Q: What surface does the nanobody cover on its target, valyl-tRNA synthetase from Pseudomonas?

Target sequence: MRFNYVALAMLALISMAPSAQAKGLNKQQIEMCRWGSDIARSAQHSKLSGTTLWRARENLKARKYPRAWMPKMALGITEQTYASRSRLQPASVKKTYYDGCIRHEQARQHLGRR

Starting nanobody: QVQLVESVGGLVQPGDSLRLSCAASGPNTDFAVMAWFRQVPGKEREFVSHIFSTGSANYADSVEGRFTISRDSAKRTVYLQMNTLAPEDTAAYYCAAAYDALGFLFFPEKFDSWGQGTLVTVSS

A: It covers two helical stretches and the loop between them, within target residues 72 to 111, a mix of charged, polar and hydrophobic side chains. Numbering is sequential along each chain, not by an antibody scheme, and substitutions always refer to the binder. All structures and changes in binding here are computed, not measured.

Q: I need a binder at least as good as the start. Does Gly103Phe+Phe106Leu+Lys110Arg clear that bar?

A: No, it is predicted to fall short. This mutant adds a ring to the binder's CDR3 loop, removes another and swaps one positive side chain for another. Neither design has a reliable pose, so contacts cannot explain the difference.

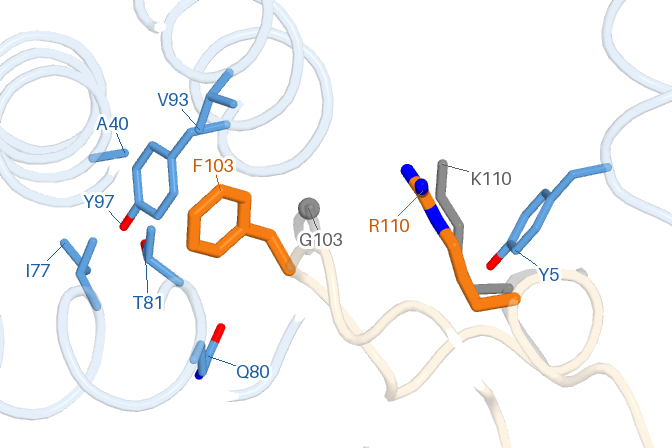
Gly103Phe and Lys110Arg with target Gln80, Val93 and Tyr97; old side chains are gray, new ones orange and target residues blue. Each close-up shows one of several predicted models, with close polar atoms joined by dashes; the text counts only contacts that most of the models share.

Q: What does Ser56Gly+Phe106Pro do to affinity?

A: Predicted affinity increases, and a credible pose appears. In CDR2, the backbone of Gly56 hydrogen-bonds to target Glu79, while Pro106 in CDR3 rests against target His104. Proline may stiffen the loop usefully, though either substitution could be responsible. Both carry forward into the best design so far.

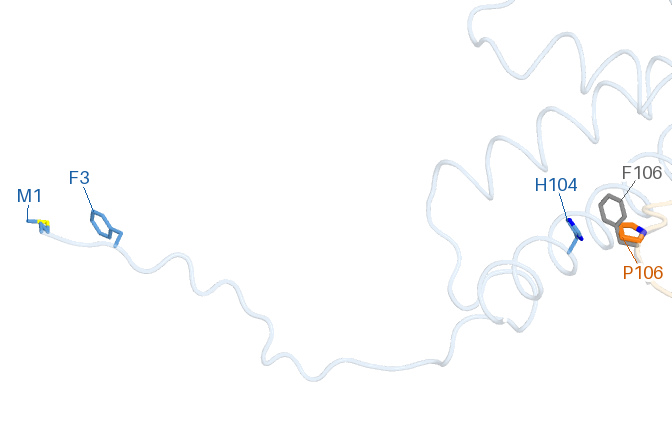
Phe106Pro with target Met1, Phe3 and His104.

Q: Could Asp30Asn+Ala101Pro+Leu102Asp give a tighter hold?

A: No, the modelled hold is looser and the pose uncertain. Asparagine lacks the charge for the salt bridge from Asp30, in CDR1, to target Arg85. Proline may distort CDR3 where Ala101 makes a backbone hydrogen bond to target Gln80. Aspartate puts charge where Leu102 meets target Ser84, Ser86 and Val93. Any of these could hurt.

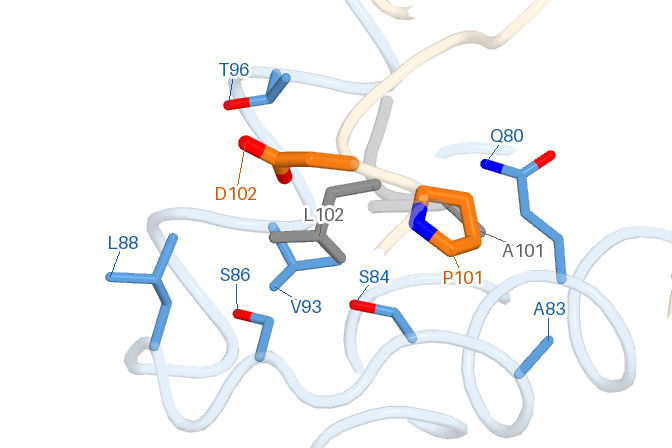
Leu102Asp and Ala101Pro with target Gln80, Ser84 and Val93.

Q: True or false: relative to the best design so far, Leu102Ala+Phe107Tyr would favor binding.

A: False; it is predicted to disfavor binding, with no dependable pose. Alanine probably cannot reach target Val93 as leucine does. Tyrosine keeps the CDR3 ring that lies against target Gly100, Arg103 and His104, adding only a hydroxyl, but the two effects cannot be separated here.

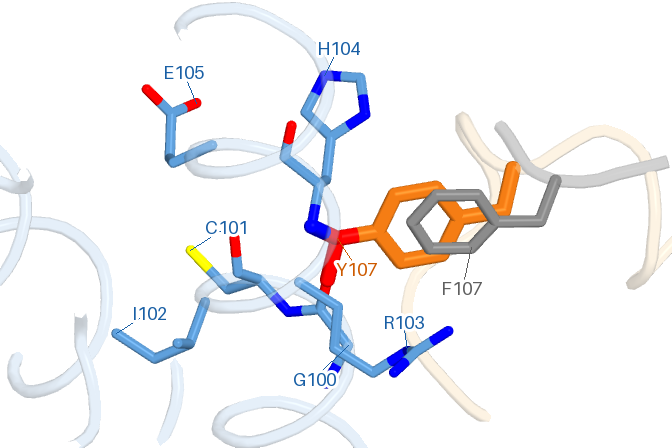
Phe107Tyr with target Gly100, Arg103 and His104.

Q: Any binding penalty from Asp30Leu+Phe104Lys+Pro106Lys?

A: Yes, a large predicted penalty, and the pose is unresolved. The binder's Phe104, in CDR3, covers target Tyr97, Gly100, Cys101 and His104, a patch that seems ill suited to lysine's charge. The mutant also gives up the acid paired with target Arg85 and the proline touching target His104.

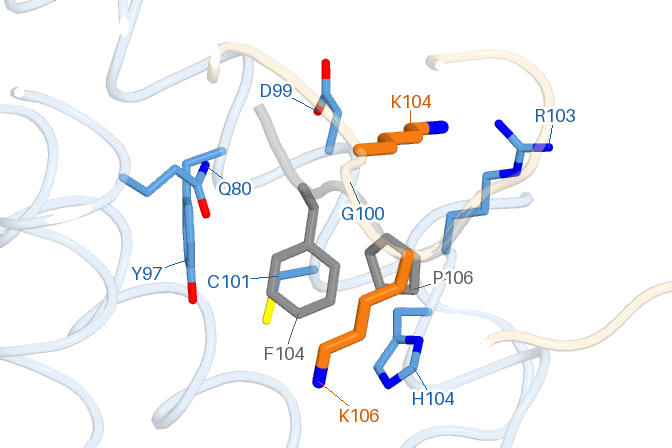
Phe104Lys and Pro106Lys, laid onto the earlier pose, with target Tyr97, Gly100 and His104.

Q: After Leu102Ser+Phe104His, how well does this binder bind?

A: Probably much less well, by prediction, and it has no settled placement. Both side chains become more polar, which may weaken the hydrophobic packing against target Val93 and Tyr97.

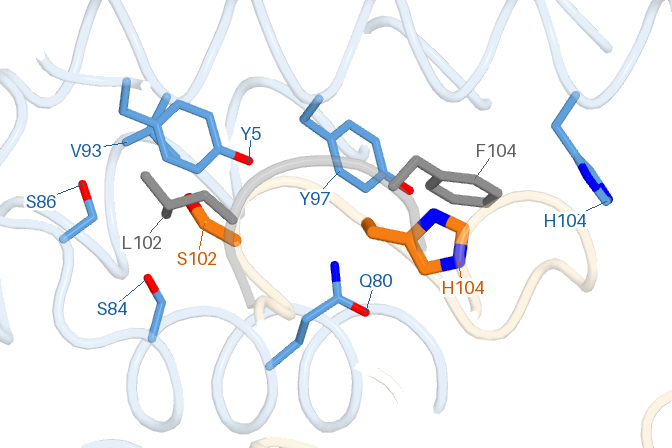
Leu102Ser and Phe104His with target Val93, Tyr97 and His104.

Q: Does Leu102Val+Phe104Leu+Glu109Asn at least match the best design so far?

A: No, it is predicted to fall far short, without a trustworthy pose. Positions 102 and 104 stay hydrophobic but shrink, so shape may matter too. However, the mutant also removes the CDR3 salt bridge from Glu109 to target Arg103.

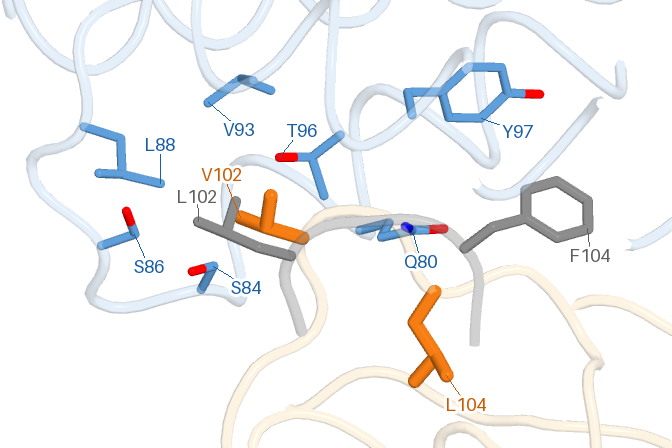
Leu102Val and Phe104Leu with target Ser84, Val93 and Tyr97.

Q: Evaluate the effect of Ala32Glu+Phe107Ile on affinity.

A: Computed affinity decreases, and the pose becomes doubtful. Ala32, in CDR1, only grazes target Ala83, so glutamate adds length and charge at a light contact. Branched isoleucine may fit less well than a flat ring over target Gly100 and His104.

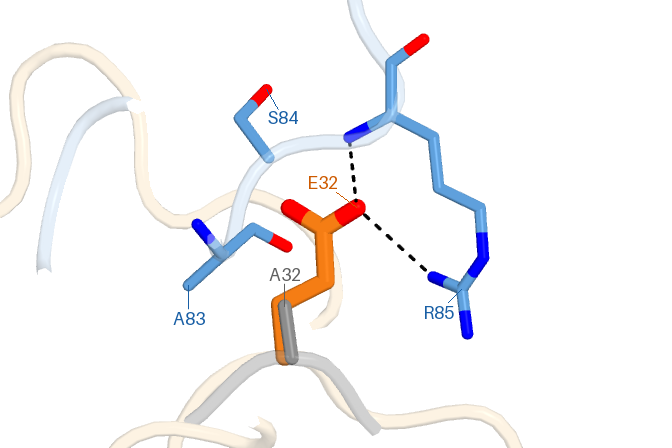
Ala32Glu with target Ala83, Ser84 and Arg85.

Q: Could Ala32Arg+Gly56Ser+Phe107Tyr tighten the hold?

A: Yes, the predicted hold is much tighter. Arg32 reaches further than alanine, hydrogen-bonding to the backbone of target Ala83 and lying along target Arg85 despite their like charges. The restored Ser56 hydrogen-bonds to target Glu79 and also packs against it. Tyr107 keeps phenylalanine's three neighbors.

Elsewhere, the binder's Tyr59 gains a backbone hydrogen bond and Asp61 a salt bridge, both with target Lys72, and Leu102 now touches target Thr81. The binder's Thr54, Pro106 and Glu109 lose their respective contacts with target Leu53, His104 and Arg103. No one substitution can take the credit, and all three carry forward into the best design so far.

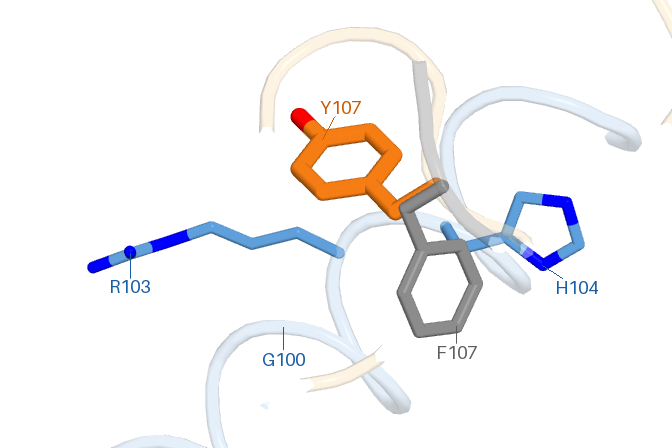
Phe107Tyr, with the old binder laid onto the new pose, beside target Gly100, Arg103 and His104.

Q: True or false: Asp30Tyr+Phe104Tyr+Tyr107Gln would improve binding further.

A: False; the prediction is weaker binding. Tyr30 finds no lasting contact to replace the salt bridge with target Arg85. Gln107 keeps target Gly100 but loses Arg103 and His104. Tyr104 retains all of phenylalanine's partners, so the other two substitutions are likelier causes.

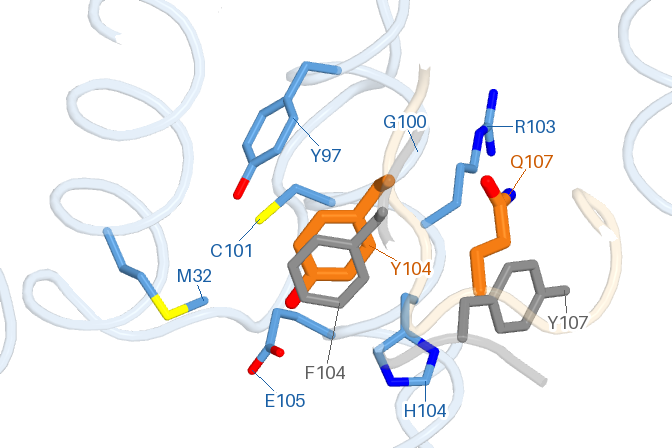
Phe104Tyr and Tyr107Gln with target Tyr97, Gly100, Arg103 and His104.

Q: Is there a penalty for Phe52His+Phe104Leu+Tyr107His?

A: Yes, a heavy one in the model, which no longer places the binder reliably. Phe52, in CDR2, sits against target Glu79, Gln80 and Ala83. It and the two CDR3 rings all become smaller, plausibly thinning the packing on both helical stretches.

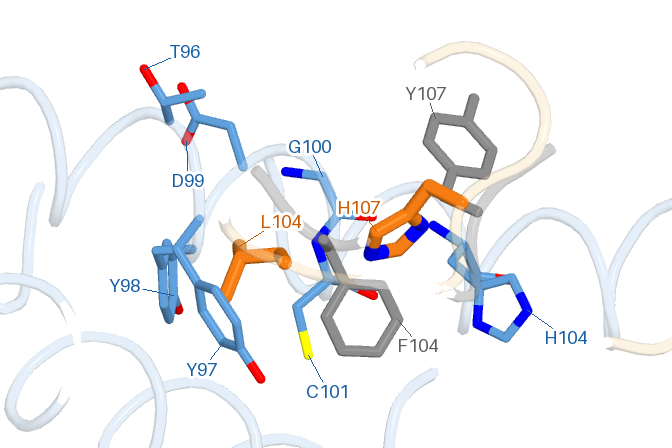
Phe104Leu and Tyr107His, laid onto the earlier pose, with target Tyr97, Gly100 and His104.

Q: How well does it bind after Phe52Gly+Ser56Asn+Tyr59Trp?

A: Much less well is the expectation, with no clear pose. Glycine removes the ring over target Ala83, and asparagine may not reproduce serine's hydrogen bond to target Glu79. Tyr59 bonds to target Lys72 through the backbone, so that contact says little about tryptophan's effect.

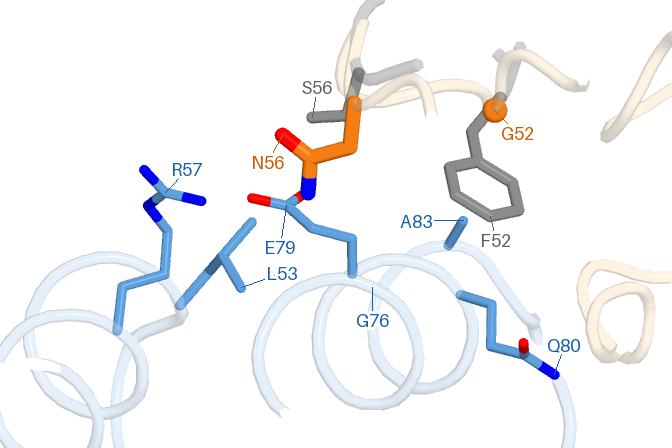
Phe52Gly and Ser56Asn, laid onto the earlier pose, with target Glu79, Gln80 and Ala83.

Q: Is Phe52Tyr+Leu105Val at least as good as the best design so far?

A: No, it is predicted to fall far below, and its placement is uncertain. Phe52 and CDR3's Leu105 both touch target Gln80. An added hydroxyl might crowd that spot, or the shorter valine might leave a gap.

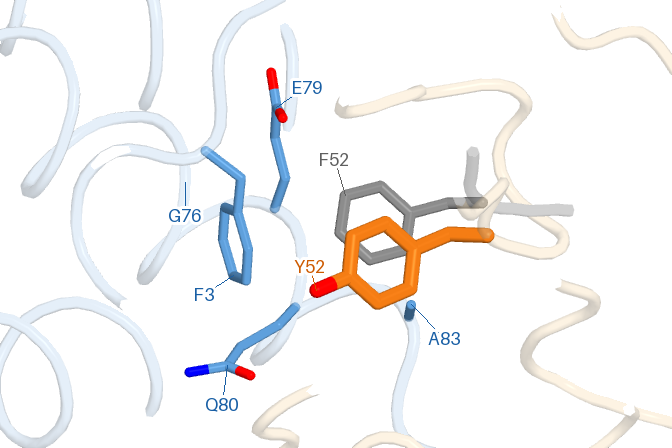
Phe52Tyr with target Glu79, Gln80 and Ala83.

Q: How does Arg32His+Thr54Val affect affinity?

A: Predicted affinity drops sharply, and no firm pose emerges. Histidine probably lacks arginine's reach to the backbone of target Ala83. Thr54, in CDR2, packs against that same alanine; valine keeps its shape but loses its hydroxyl, which could also matter.

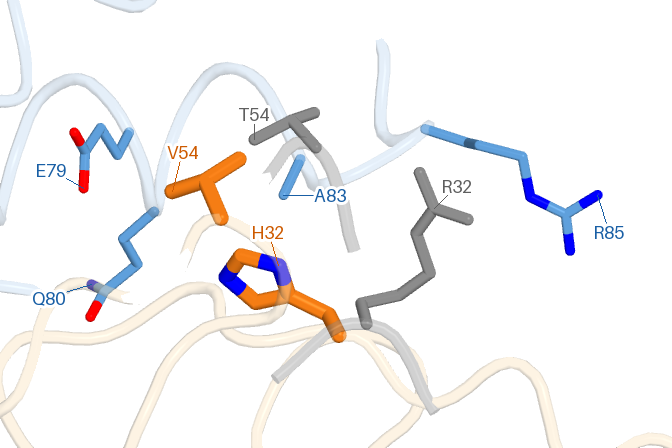
Arg32His and Thr54Val with target Ala83 and Arg85.

Q: Might Leu102Pro+Tyr107Phe grip the target more tightly?

A: No, the computed grip is far looser and the pose unreliable. Proline constrains the backbone and removes leucine's reach toward target Thr81 and Val93. Phenylalanine touches the same target residues as tyrosine in an earlier design, so proline is the likelier cause, though it is not isolated.

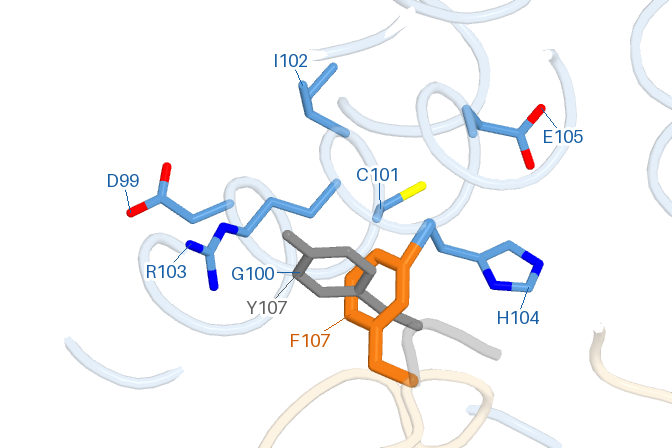
Tyr107Phe with target Gly100, Arg103 and His104.

Q: True or false: Leu102Phe+Tyr107Val would favor binding.

A: False; it is expected to disfavor binding strongly, leaving the pose undetermined. Phenylalanine may be too bulky for leucine's place among target Thr81, Ser84, Ser86 and Val93, while valine offers much less surface to target Arg103 and His104.

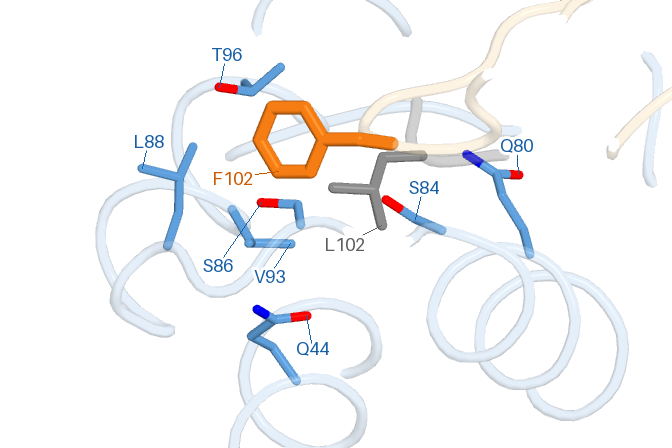
Leu102Phe with target Ser84, Ser86 and Val93.

Q: Does Ser56Asn+Leu102Val cost any binding?

A: Yes, the predicted cost is large, with no convincing pose. Asparagine may disturb the fit against target Glu79, and valine may underfill the space by target Val93. Both also appear in earlier weaker mutants, but never alone.

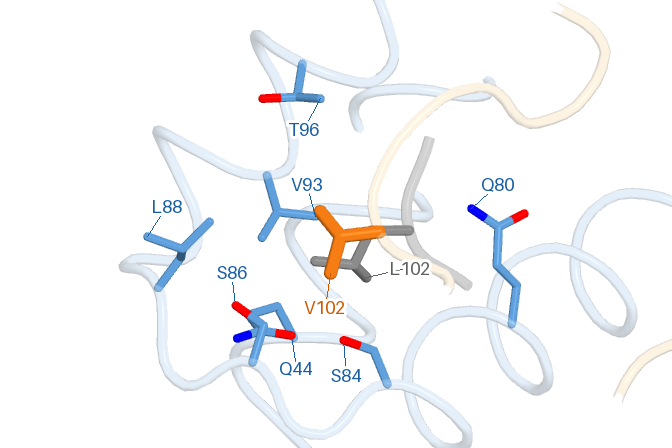
Leu102Val with target Ser84, Ser86 and Val93.

Q: Which design is best overall?

A: The one carrying Ala32Arg+Phe106Pro+Phe107Tyr, with position 56 back at its original serine. It is predicted to bind far better than the start, though its modelled interface is only moderately certain.

Final nanobody: QVQLVESVGGLVQPGDSLRLSCAASGPNTDFRVMAWFRQVPGKEREFVSHIFSTGSANYADSVEGRFTISRDSAKRTVYLQMNTLAPEDTAAYYCAAAYDALGFLPYPEKFDSWGQGTLVTVSS

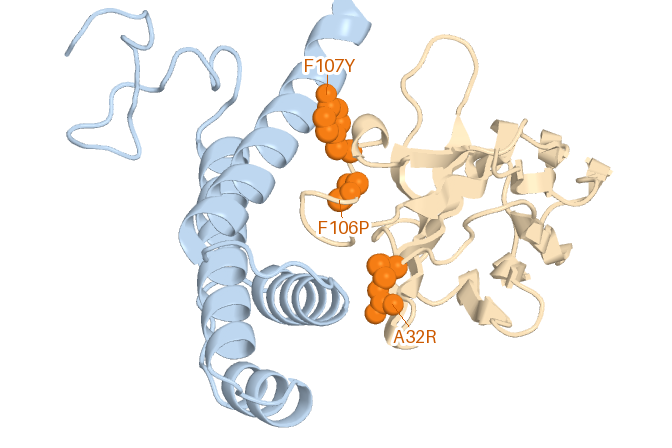
The whole final complex, with the target pale blue, the binder pale orange and side chains that differ from the start as orange spheres.

Q: What does this target want from a binder?

A: The predictions favor a hydrophobic CDR3, with leucine at 102 against target Val93 and aromatic rings at 104 and 107 over the helix bearing target Tyr97, Gly100 and His104. Proline at 106 accompanies both gains, perhaps by shaping the loop. Target Gln80 takes backbone hydrogen bonds from the binder's Ala101 and Gly103, and packing from its Phe52 and Leu105.

Around that core, they favor polar partners: Asp30 for target Arg85, Arg32 for the backbone of target Ala83, Ser56 for target Glu79, Asp100 for target Ser84, and the framework acids Asp61 and Glu64 for target Lys72.

They argue against replacing Leu102 or Phe52, putting smaller or charged side chains at 104 or 107, and removing the charge at 30. Every mutant combines substitutions, so these preferences are inferences from recurring patterns rather than isolated effects.